# Shaping a nanobody to a VapC ribonuclease

How does a binder cover a surface that is part oily and part polar? Our target, a VapC toxin family PIN domain ribonuclease from the Terrabacteria group, sets methionine, leucine and aromatic rings beside a histidine and several glutamates. Shielding the nonpolar groups from water is favorable, but any polar group buried along the way needs a partner.

Every structure and outcome here is computed, and none rests on a binding measurement.

The target: MGGRGVVRRQFVDSSFYYALAKEEDPNHQIAAAAAAHKDVMFCTSRYVLAETMSLLTKRASKRTALKIANDVILSVETCLLDVTTTDFVDAWHLFAQYPDWDFDLIDAISFALMHREGIERALTFDYHFEQMGFTALPG

The starting nanobody: DVQLQESGGGLVQAGGSLRLSCAASGSISRFAAMGWWRQAPGKEREFVARIFGLTSTRLADSVKGRFTISIDSAENTLALQMNRLKPEDTAVYYCFAGRGGSYWGQGTQVTVSS

Structure prediction before any mutation:
């Protein structure tokens, strides 16, 4: 067990949680397989949680949103990282500085958080993560 | 069109220093992320250092305290200062820049002999 605290951290994006929650999503099977890996510490943020809840409530149901929130995102197994005021300011500056680049503010917050935390791997289907130099999984 | 060119690699004894430079075509201040990755023979490309939003830097734990990343706006270059080099630092070092696309240099070899 002693090695589990030193396993790689992976930041989980809302696109991954959405695919995981919706069985009919084209990426569902890939997301489910990646989520089953036990050698990984999954981390995320309350901003990703909020975005995931909004998307699933609108596109599926509140019941579906609450299920993935309670079973996965808010479970004791998920590392819920705090977004600091500095992270948010950095994210805002990034978001505002590149108006022709179409990543959104939630993406920018994730980038700032991952950068500060030293997390280089993301579970995501959003190509913007690779464009920032992060490793996008499950690939 | 963005072109990145690394320079400054070479052979150095353990404990020595090297300074890598990455020259960009066009203004370096346009990129949201710039940094250095490396790839040793038989290994995956790994993160070394990054400047995020031109102001915030992050170094891989394996090089923290030994390497420094910086931007020289006057020269329009990204630099990596590498001190107290170890044989484990031997790799091809790649410059990366990101904005609306991912741009990589051709790489420069760093070899650290013991």
């Amino acid at each position: 067990m002693g090695g589990r605290g030193v396993v790689r951290r992976q930041f989980v994006d809302s696109s991954f949680y959405y695919a995981l929650a919706k069985e009919e999503d084209p990426n569902h099977q890939i997301a489910a397989a990646a989520a089953a890996h036990k050698d990984v510490m999954f981390c995320t943020s309350r901003y990703v949680l909020a975005e995931t809840m909004s998307l699933l409530t609108k596109r599926a149901s509140k019941r579906t949103a609450l299920k993935i929130a309670n079973d996965v995102i808010l479970s004791v197994e998920t590392c819920l990282l705090d977004v600091t005021t500095t992270d948010f300011v950095d994210a805002w500056h990034l978001f505002a500085q590149y108006p022709d680049w179409d990543f959104d503010l939630i993406d920018a917050i994730s980038f700032a958080l991952m950068h500060r935390e030293g997390i280089e791997r993301a579970l995501t289907f959003d190509y913007h993560f690779e464009q920032m130099g992060f490793t996008a999984l499950p690939g | 069109d963005v072109q990145l060119q690394e320079s400054g690699g070479g052979l150095v004894q353990a404990g020595g220093s090297l300074r890598l430079s990455c020259a960009a075509s066009g203004s370096i201040s346009r990129f949201a992320a710039m940094g250095w990755w490396r790839q040793a023979p038989g290994k995956e490309r790994e993160f070394v250092a990054r400047i995020f939003g031109l102001t915030s830097t992050r170094l891989a734990d394996s090089v923290k305290g030994r390497f420094t990343i910086s931007i020289d706006s006057a020269e329009n270059t990204l630099a990596l200062q590498m001190n107290r080099l170890k044989p484990e630092d031997t790799a091809v070092y790649y410059c990366f820049a990101g904005r609306g696309g991912s741009y990589w240099g051709q790489g420069t070899q760093v070899t650290v002999s013991s």

Numbering runs sequentially along each chain, without an antibody numbering scheme. Changes are always in the nanobody, and each design is compared with its parent, the best design up to that point.

## Around the target's Met132 and His115

What happens when Ala33Leu and Gly98Arg enlarge two small residues? Ala33, in CDR1, rests on the target's Met132, while Gly98, in CDR3, grazes its Trp101 and Gln131. Predicted affinity falls sharply. No reliable bound structure emerges; crowding is plausible, but we cannot assign it to either change.

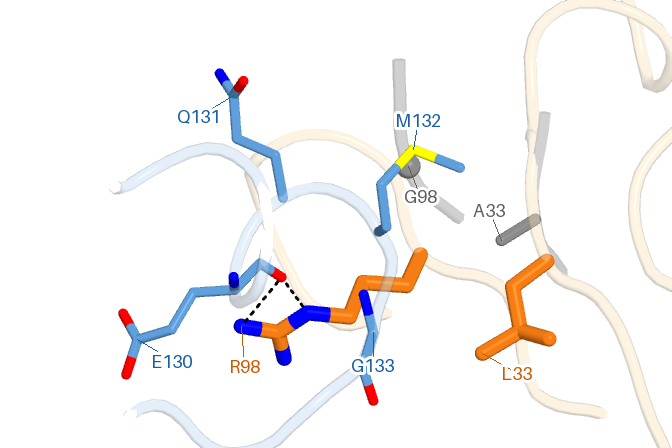
Gly98Arg and Ala33Leu near the target's Gln131 and Met132, with old side chains gray, new ones orange and target residues blue. The close-ups each come from a single predicted structure, whose polar contacts are dashed; the text goes by what most predictions agree on, which may be fewer bonds.

What does Ser56Ile do in CDR2, where serine hydrogen-bonds to the target's His115 through both backbone and side chain? Predicted affinity is about the same, and the parent stays. Isoleucine keeps the backbone bond and leans against the target's Asp90, perhaps making up for the missing hydroxyl.

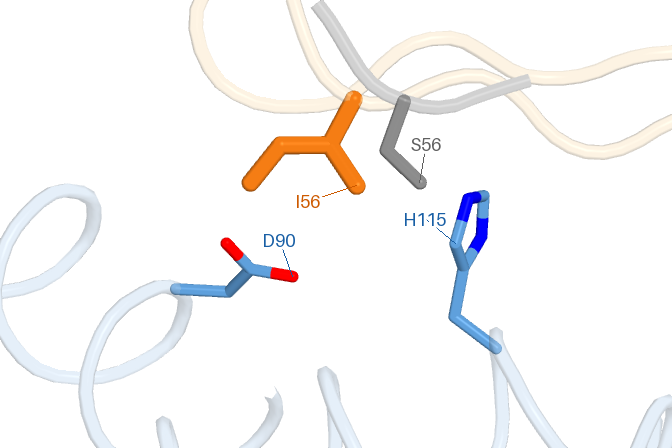
Ser56Ile with the target's Asp90 and His115.

Suppose we pair Arg50Gln with Gly98Arg, at that lightly touching glycine? Arg50, in CDR2, forms a salt bridge with the target's Glu120, hydrogen-bonds to its His115 and lies against its Phe134. This design is predicted to bind far worse, and its placement is uncertain. Neutral glutamine cannot form a salt bridge, but Gly98Arg is also a suspect.

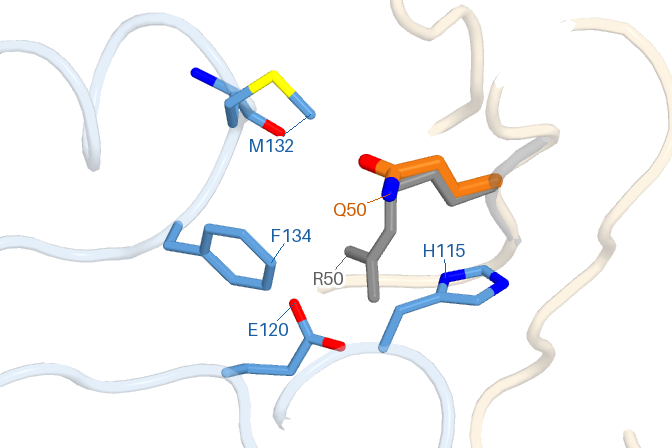
Arg50Gln overlaid on the parent's pose, near the target's His115, Glu120 and Phe134.

## The target's Tyr98 loop and Gln131 region

How do Phe31Glu and Thr57Ile fare? Phe31, in CDR1, makes a backbone hydrogen bond to the target's Tyr98; Thr57, in CDR2, only brushes its His115. Predicted affinity is much lower, with no dependable pose. The old contacts do not explain this, since glutamate could in principle make the same backbone bond.

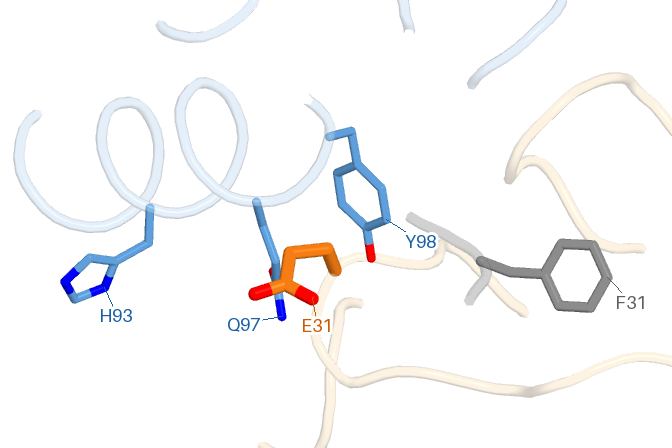
Phe31Glu superimposed on the parent's pose, beside the target's His93, Gln97 and Tyr98.

What about Phe31His with Gly100Arg? Both old residues hydrogen-bond through their backbones, Phe31 to the target's Tyr98 and Gly100, in CDR3, to its Gln131. The pair is expected to hurt badly, and the complex cannot be modelled with confidence. Glycine may allow a backbone shape that arginine resists, though the histidine could equally be responsible.

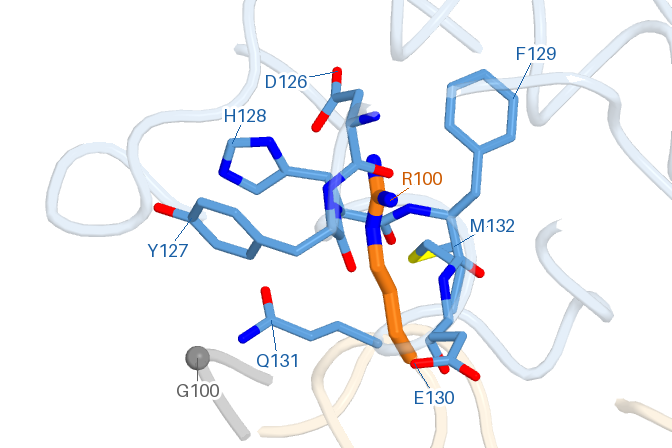
Gly100Arg laid onto the parent's pose, along the target's Asp126 to Met132.

Now take Ala33Ile and Gly98Leu: what do nonpolar side chains do where alanine meets the target's Met132 and glycine skims its Trp101 and Gln131? The design is predicted to bind much more weakly and has no trustworthy pose. Neither change adds charge, so bulk or a disturbed loop seems the likelier cause.

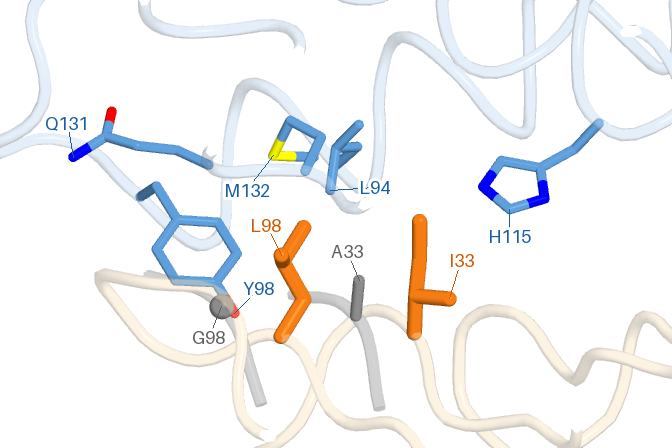
Gly98Leu and Ala33Ile near the target's Leu94, Tyr98, Gln131 and Met132.

What follows from Phe96Arg, at a CDR3 ring that covers the target's Met132 and Gly133? Predicted affinity falls. The new contacts are uncertain, but a charged group is probably a poor substitute for a nonpolar ring against methionine.

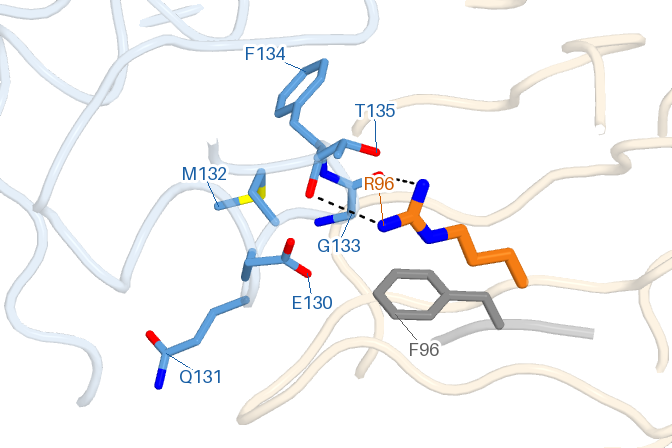
Phe96Arg beside the target's Glu130 to Thr135.

And Arg99Asn, where a long CDR3 side chain lies against the target's Tyr98 and Trp101? Predicted affinity rises, and this design becomes the parent. Asparagine touches only Trp101, and the nanobody's Ala32 loses its backbone bond to Tyr98. The contacts do not explain the gain, though a short, neutral side chain may cost less to hold in place.

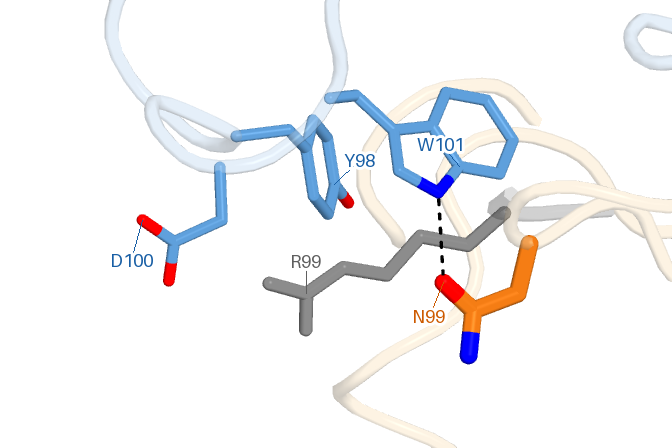
Arg99Asn with the target's Tyr98, Asp100 and Trp101.

## The nonpolar patch and the target's Glu120

What does one hydroxyl do in Phe96Tyr? In this parent, the ring contacts the target's Gln131, Met132 and Gly133. The design is predicted to bind far worse. Tyrosine still covers Met132 and Gly133, but leaves Gln131 and finds no hydrogen-bond partner. As with arginine, a polar group may be costly here.

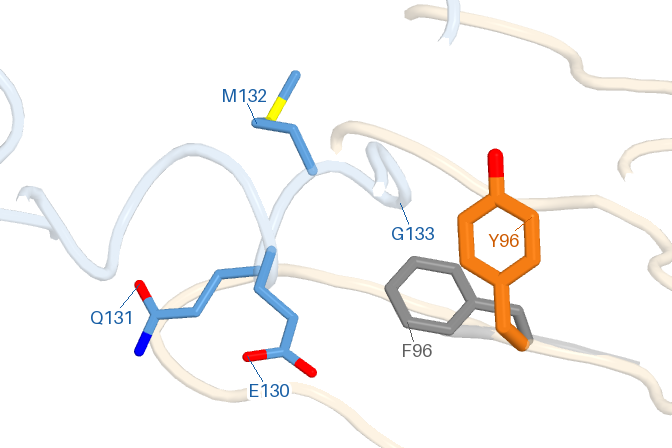
Phe96Tyr against the target's Glu130 to Gly133.

How does the same swap play out in CDR2, as Phe52Tyr? Phe52 nestles among the target's Leu94, Phe111, His115, Met132 and Phe134. Predicted affinity drops steeply. Yet tyrosine keeps most of that packing and hydrogen-bonds to the target's backbone at Ala108 and Ala112, while the nanobody's Ala32 regains its bond to Tyr98. Perhaps the larger side chain strains the fit, or those bonds fail to repay stripping water from the hydroxyl.

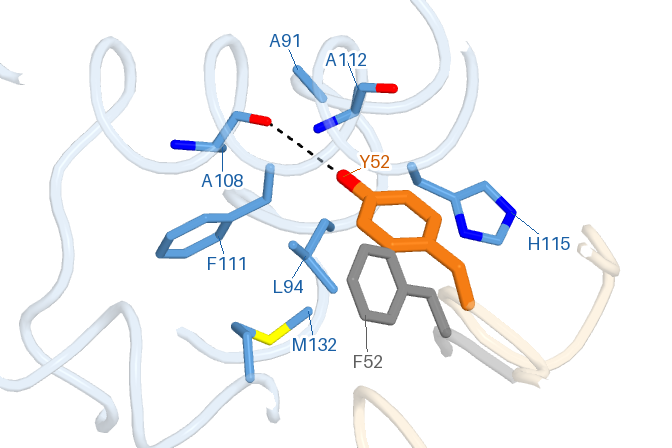
Phe52Tyr among the target's Leu94, Ala108, Phe111, Ala112, His115 and Met132.

What if Arg50Leu and Phe96Ala come together? Arg50 engages the target's His115, Glu120 and Phe134, and Phe96 covers its Gln131 to Gly133. Predicted affinity is far lower, and no convincing complex forms. Losing either the charge or the ring could account for it.

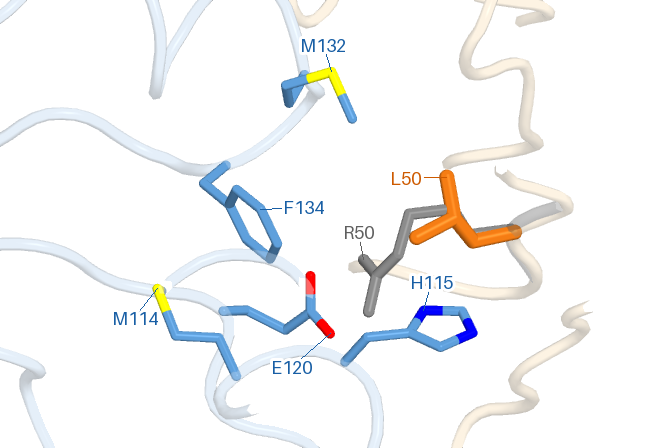
Arg50Leu placed on the parent's pose, near the target's His115, Glu120 and Phe134.

Then consider Arg50Lys: how does another positive residue serve among the target's His115, Glu120 and Phe134? It is predicted to bind much more weakly. Lysine keeps the salt bridge, but abandons His115 and Phe134 and bonds to the backbone of the target's Gly133. Among other shifts, the nanobody's Ser56 loses its backbone bond to His115, and Phe96 comes off Met132. Arginine's broad, flat guanidinium group apparently organizes this region in a way that charge alone cannot.

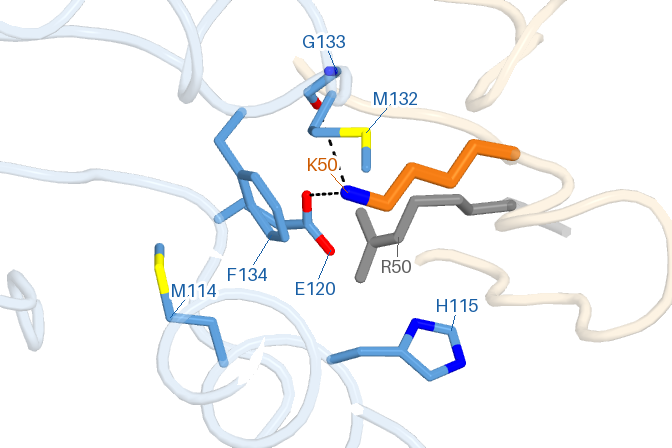
Arg50Lys with the target's His115, Glu120, Gly133 and Phe134.

## CDR1 and the rim of the interface

What do Ser29Asn and Ala33Asn bring to CDR1? Ser29 hardly reaches the target's Tyr98, and Ala33 sits on its Met132. The combination is expected to hurt greatly. Asn29 makes no lasting contact, while Asn33 packs against Met132 and bonds to its backbone. However, the nanobody's Trp37 leaves the target's Gly133, and Arg50 and Phe52 leave its Phe134. The new bond may come at the expense of neighboring packing, though neither change is isolated.

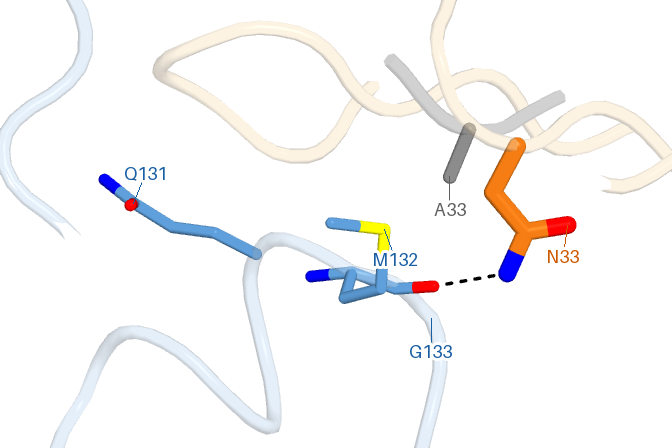
Ala33Asn beside the target's Gln131, Met132 and Gly133.

Where do Ser56Trp and Asn99Arg take us? Ser56 hydrogen-bonds to the target's His115, and Asn99 rests on its Trp101. Predicted affinity falls. Tryptophan spreads over Asp90, Ala112 and His115 without serine's hydrogen bonds, and arginine stays on Trp101. Undoing the earlier gain at position 99 might explain the loss by itself.

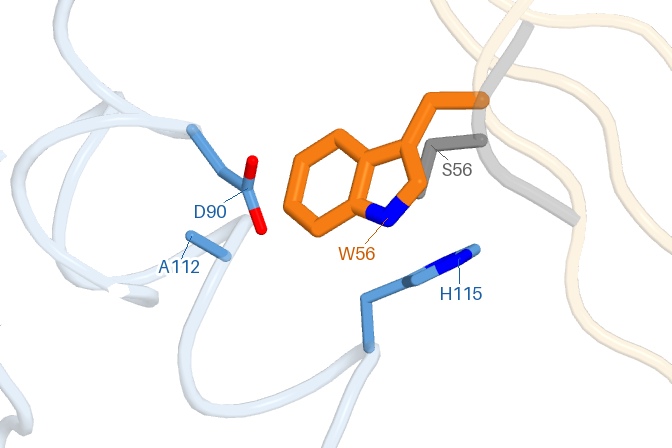
Ser56Trp with the target's Asp90, Ala112 and His115.

How about Leu54Asn with Ser102Arg? Leu54, in CDR2, has no consistent target contact, whereas Ser102, in CDR3, hydrogen-bonds to the backbone of the target's Glu130. This design is predicted to bind worse. Asn54 just grazes the target's Gln97, and Arg102 lies against Glu130 and Gln131 without forming a salt bridge. The missing serine bond is one possible cause.

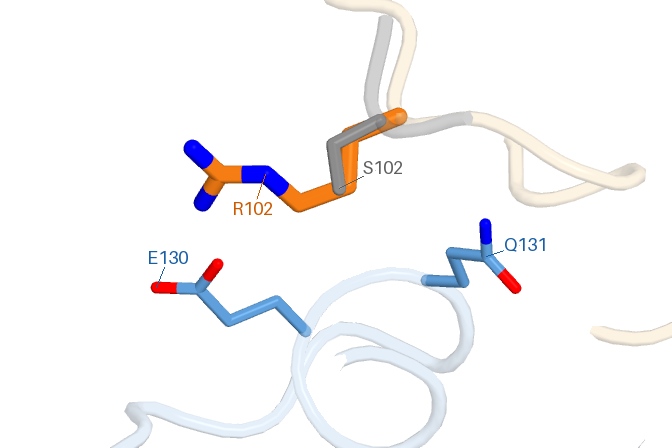
Ser102Arg next to the target's Glu130 and Gln131.

## Between the target's Leu94 and Met132

What comes of combining Ala33Val and Phe52Leu? Ala33 touches the target's Met132, as does Phe52, which also meets Leu94, Phe111, His115 and Phe134. The pair is predicted to bind more tightly and becomes the parent. Valine stays on Met132, while leucine contacts only Leu94 and His115. One side chain grows as the other shrinks, so they may share the space more comfortably.

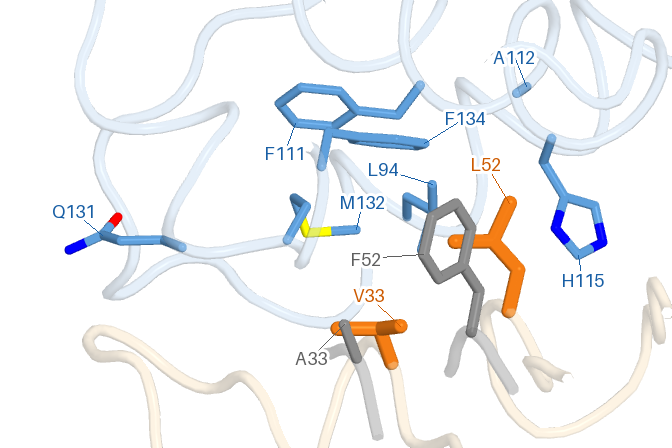
Phe52Leu and Ala33Val near the target's Leu94, Phe111, His115 and Met132.

What does Leu52Phe do with Val33 in place, replacing the leucine that touches the target's Leu94 and His115? Predicted affinity is lower, so leucine stays. The ring reaches Phe111, Ala112 and Met132 as well, but touching more evidently need not mean fitting better. This supports leucine alongside Val33, while leaving valine's own contribution unknown.

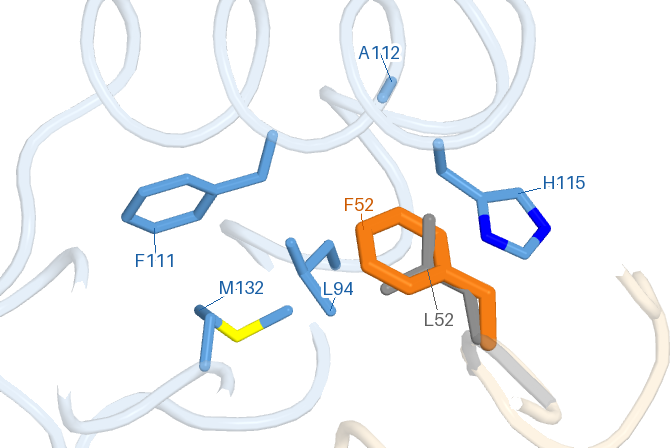
Leu52Phe among the target's Leu94, Phe111, Ala112, His115 and Met132.

## What this target asks of a binder

The best design carries Ala33Val, Phe52Leu and Arg99Asn. It is predicted to bind far better than the starting nanobody, and its modelled interface is moderately confident.

Its sequence: DVQLQESGGGLVQAGGSLRLSCAASGSISRFAVMGWWRQAPGKEREFVARILGLTSTRLADSVKGRFTISIDSAENTLALQMNRLKPEDTAVYYCFAGNGGSYWGQGTQVTVSS

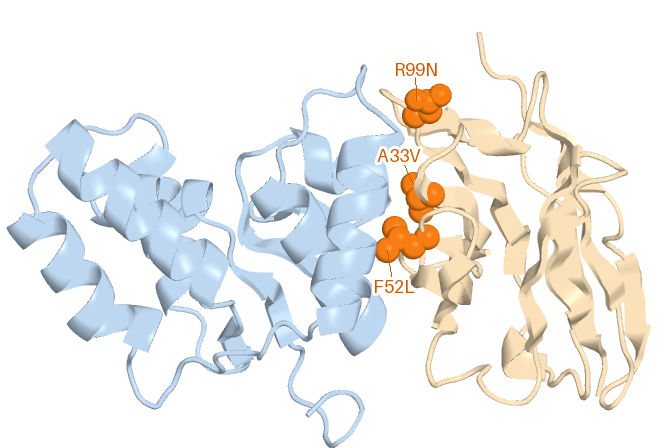
The final complex, with the target pale blue, the nanobody pale orange and side chains that differ from the start as orange spheres.

The predictions favor nonpolar side chains of the right size over the target's Leu94, Met132 and Gly133: Leu52 paired with Val33, and phenylalanine at 96. They favor arginine at 50, linking the target's Glu120, His115 and Phe134, and asparagine over arginine at 99, against its Trp101. Position 56 accepts serine or isoleucine, both keeping the backbone bond to His115.

Around these, the nanobody's framework residues Trp37 and Phe47 supply packing, while Phe31, Arg58, Gly100 and Ser102 supply hydrogen bonds, though none is tested alone.

The predictions disfavor tyrosine at 52 or 96, arginine at 96 and even lysine at 50. Enlarging Gly98 or Gly100, replacing Phe31 or going beyond valine at 33 also looks risky, although that evidence comes only from paired changes. On this surface, the predictions favor a comfortable fit over added contacts.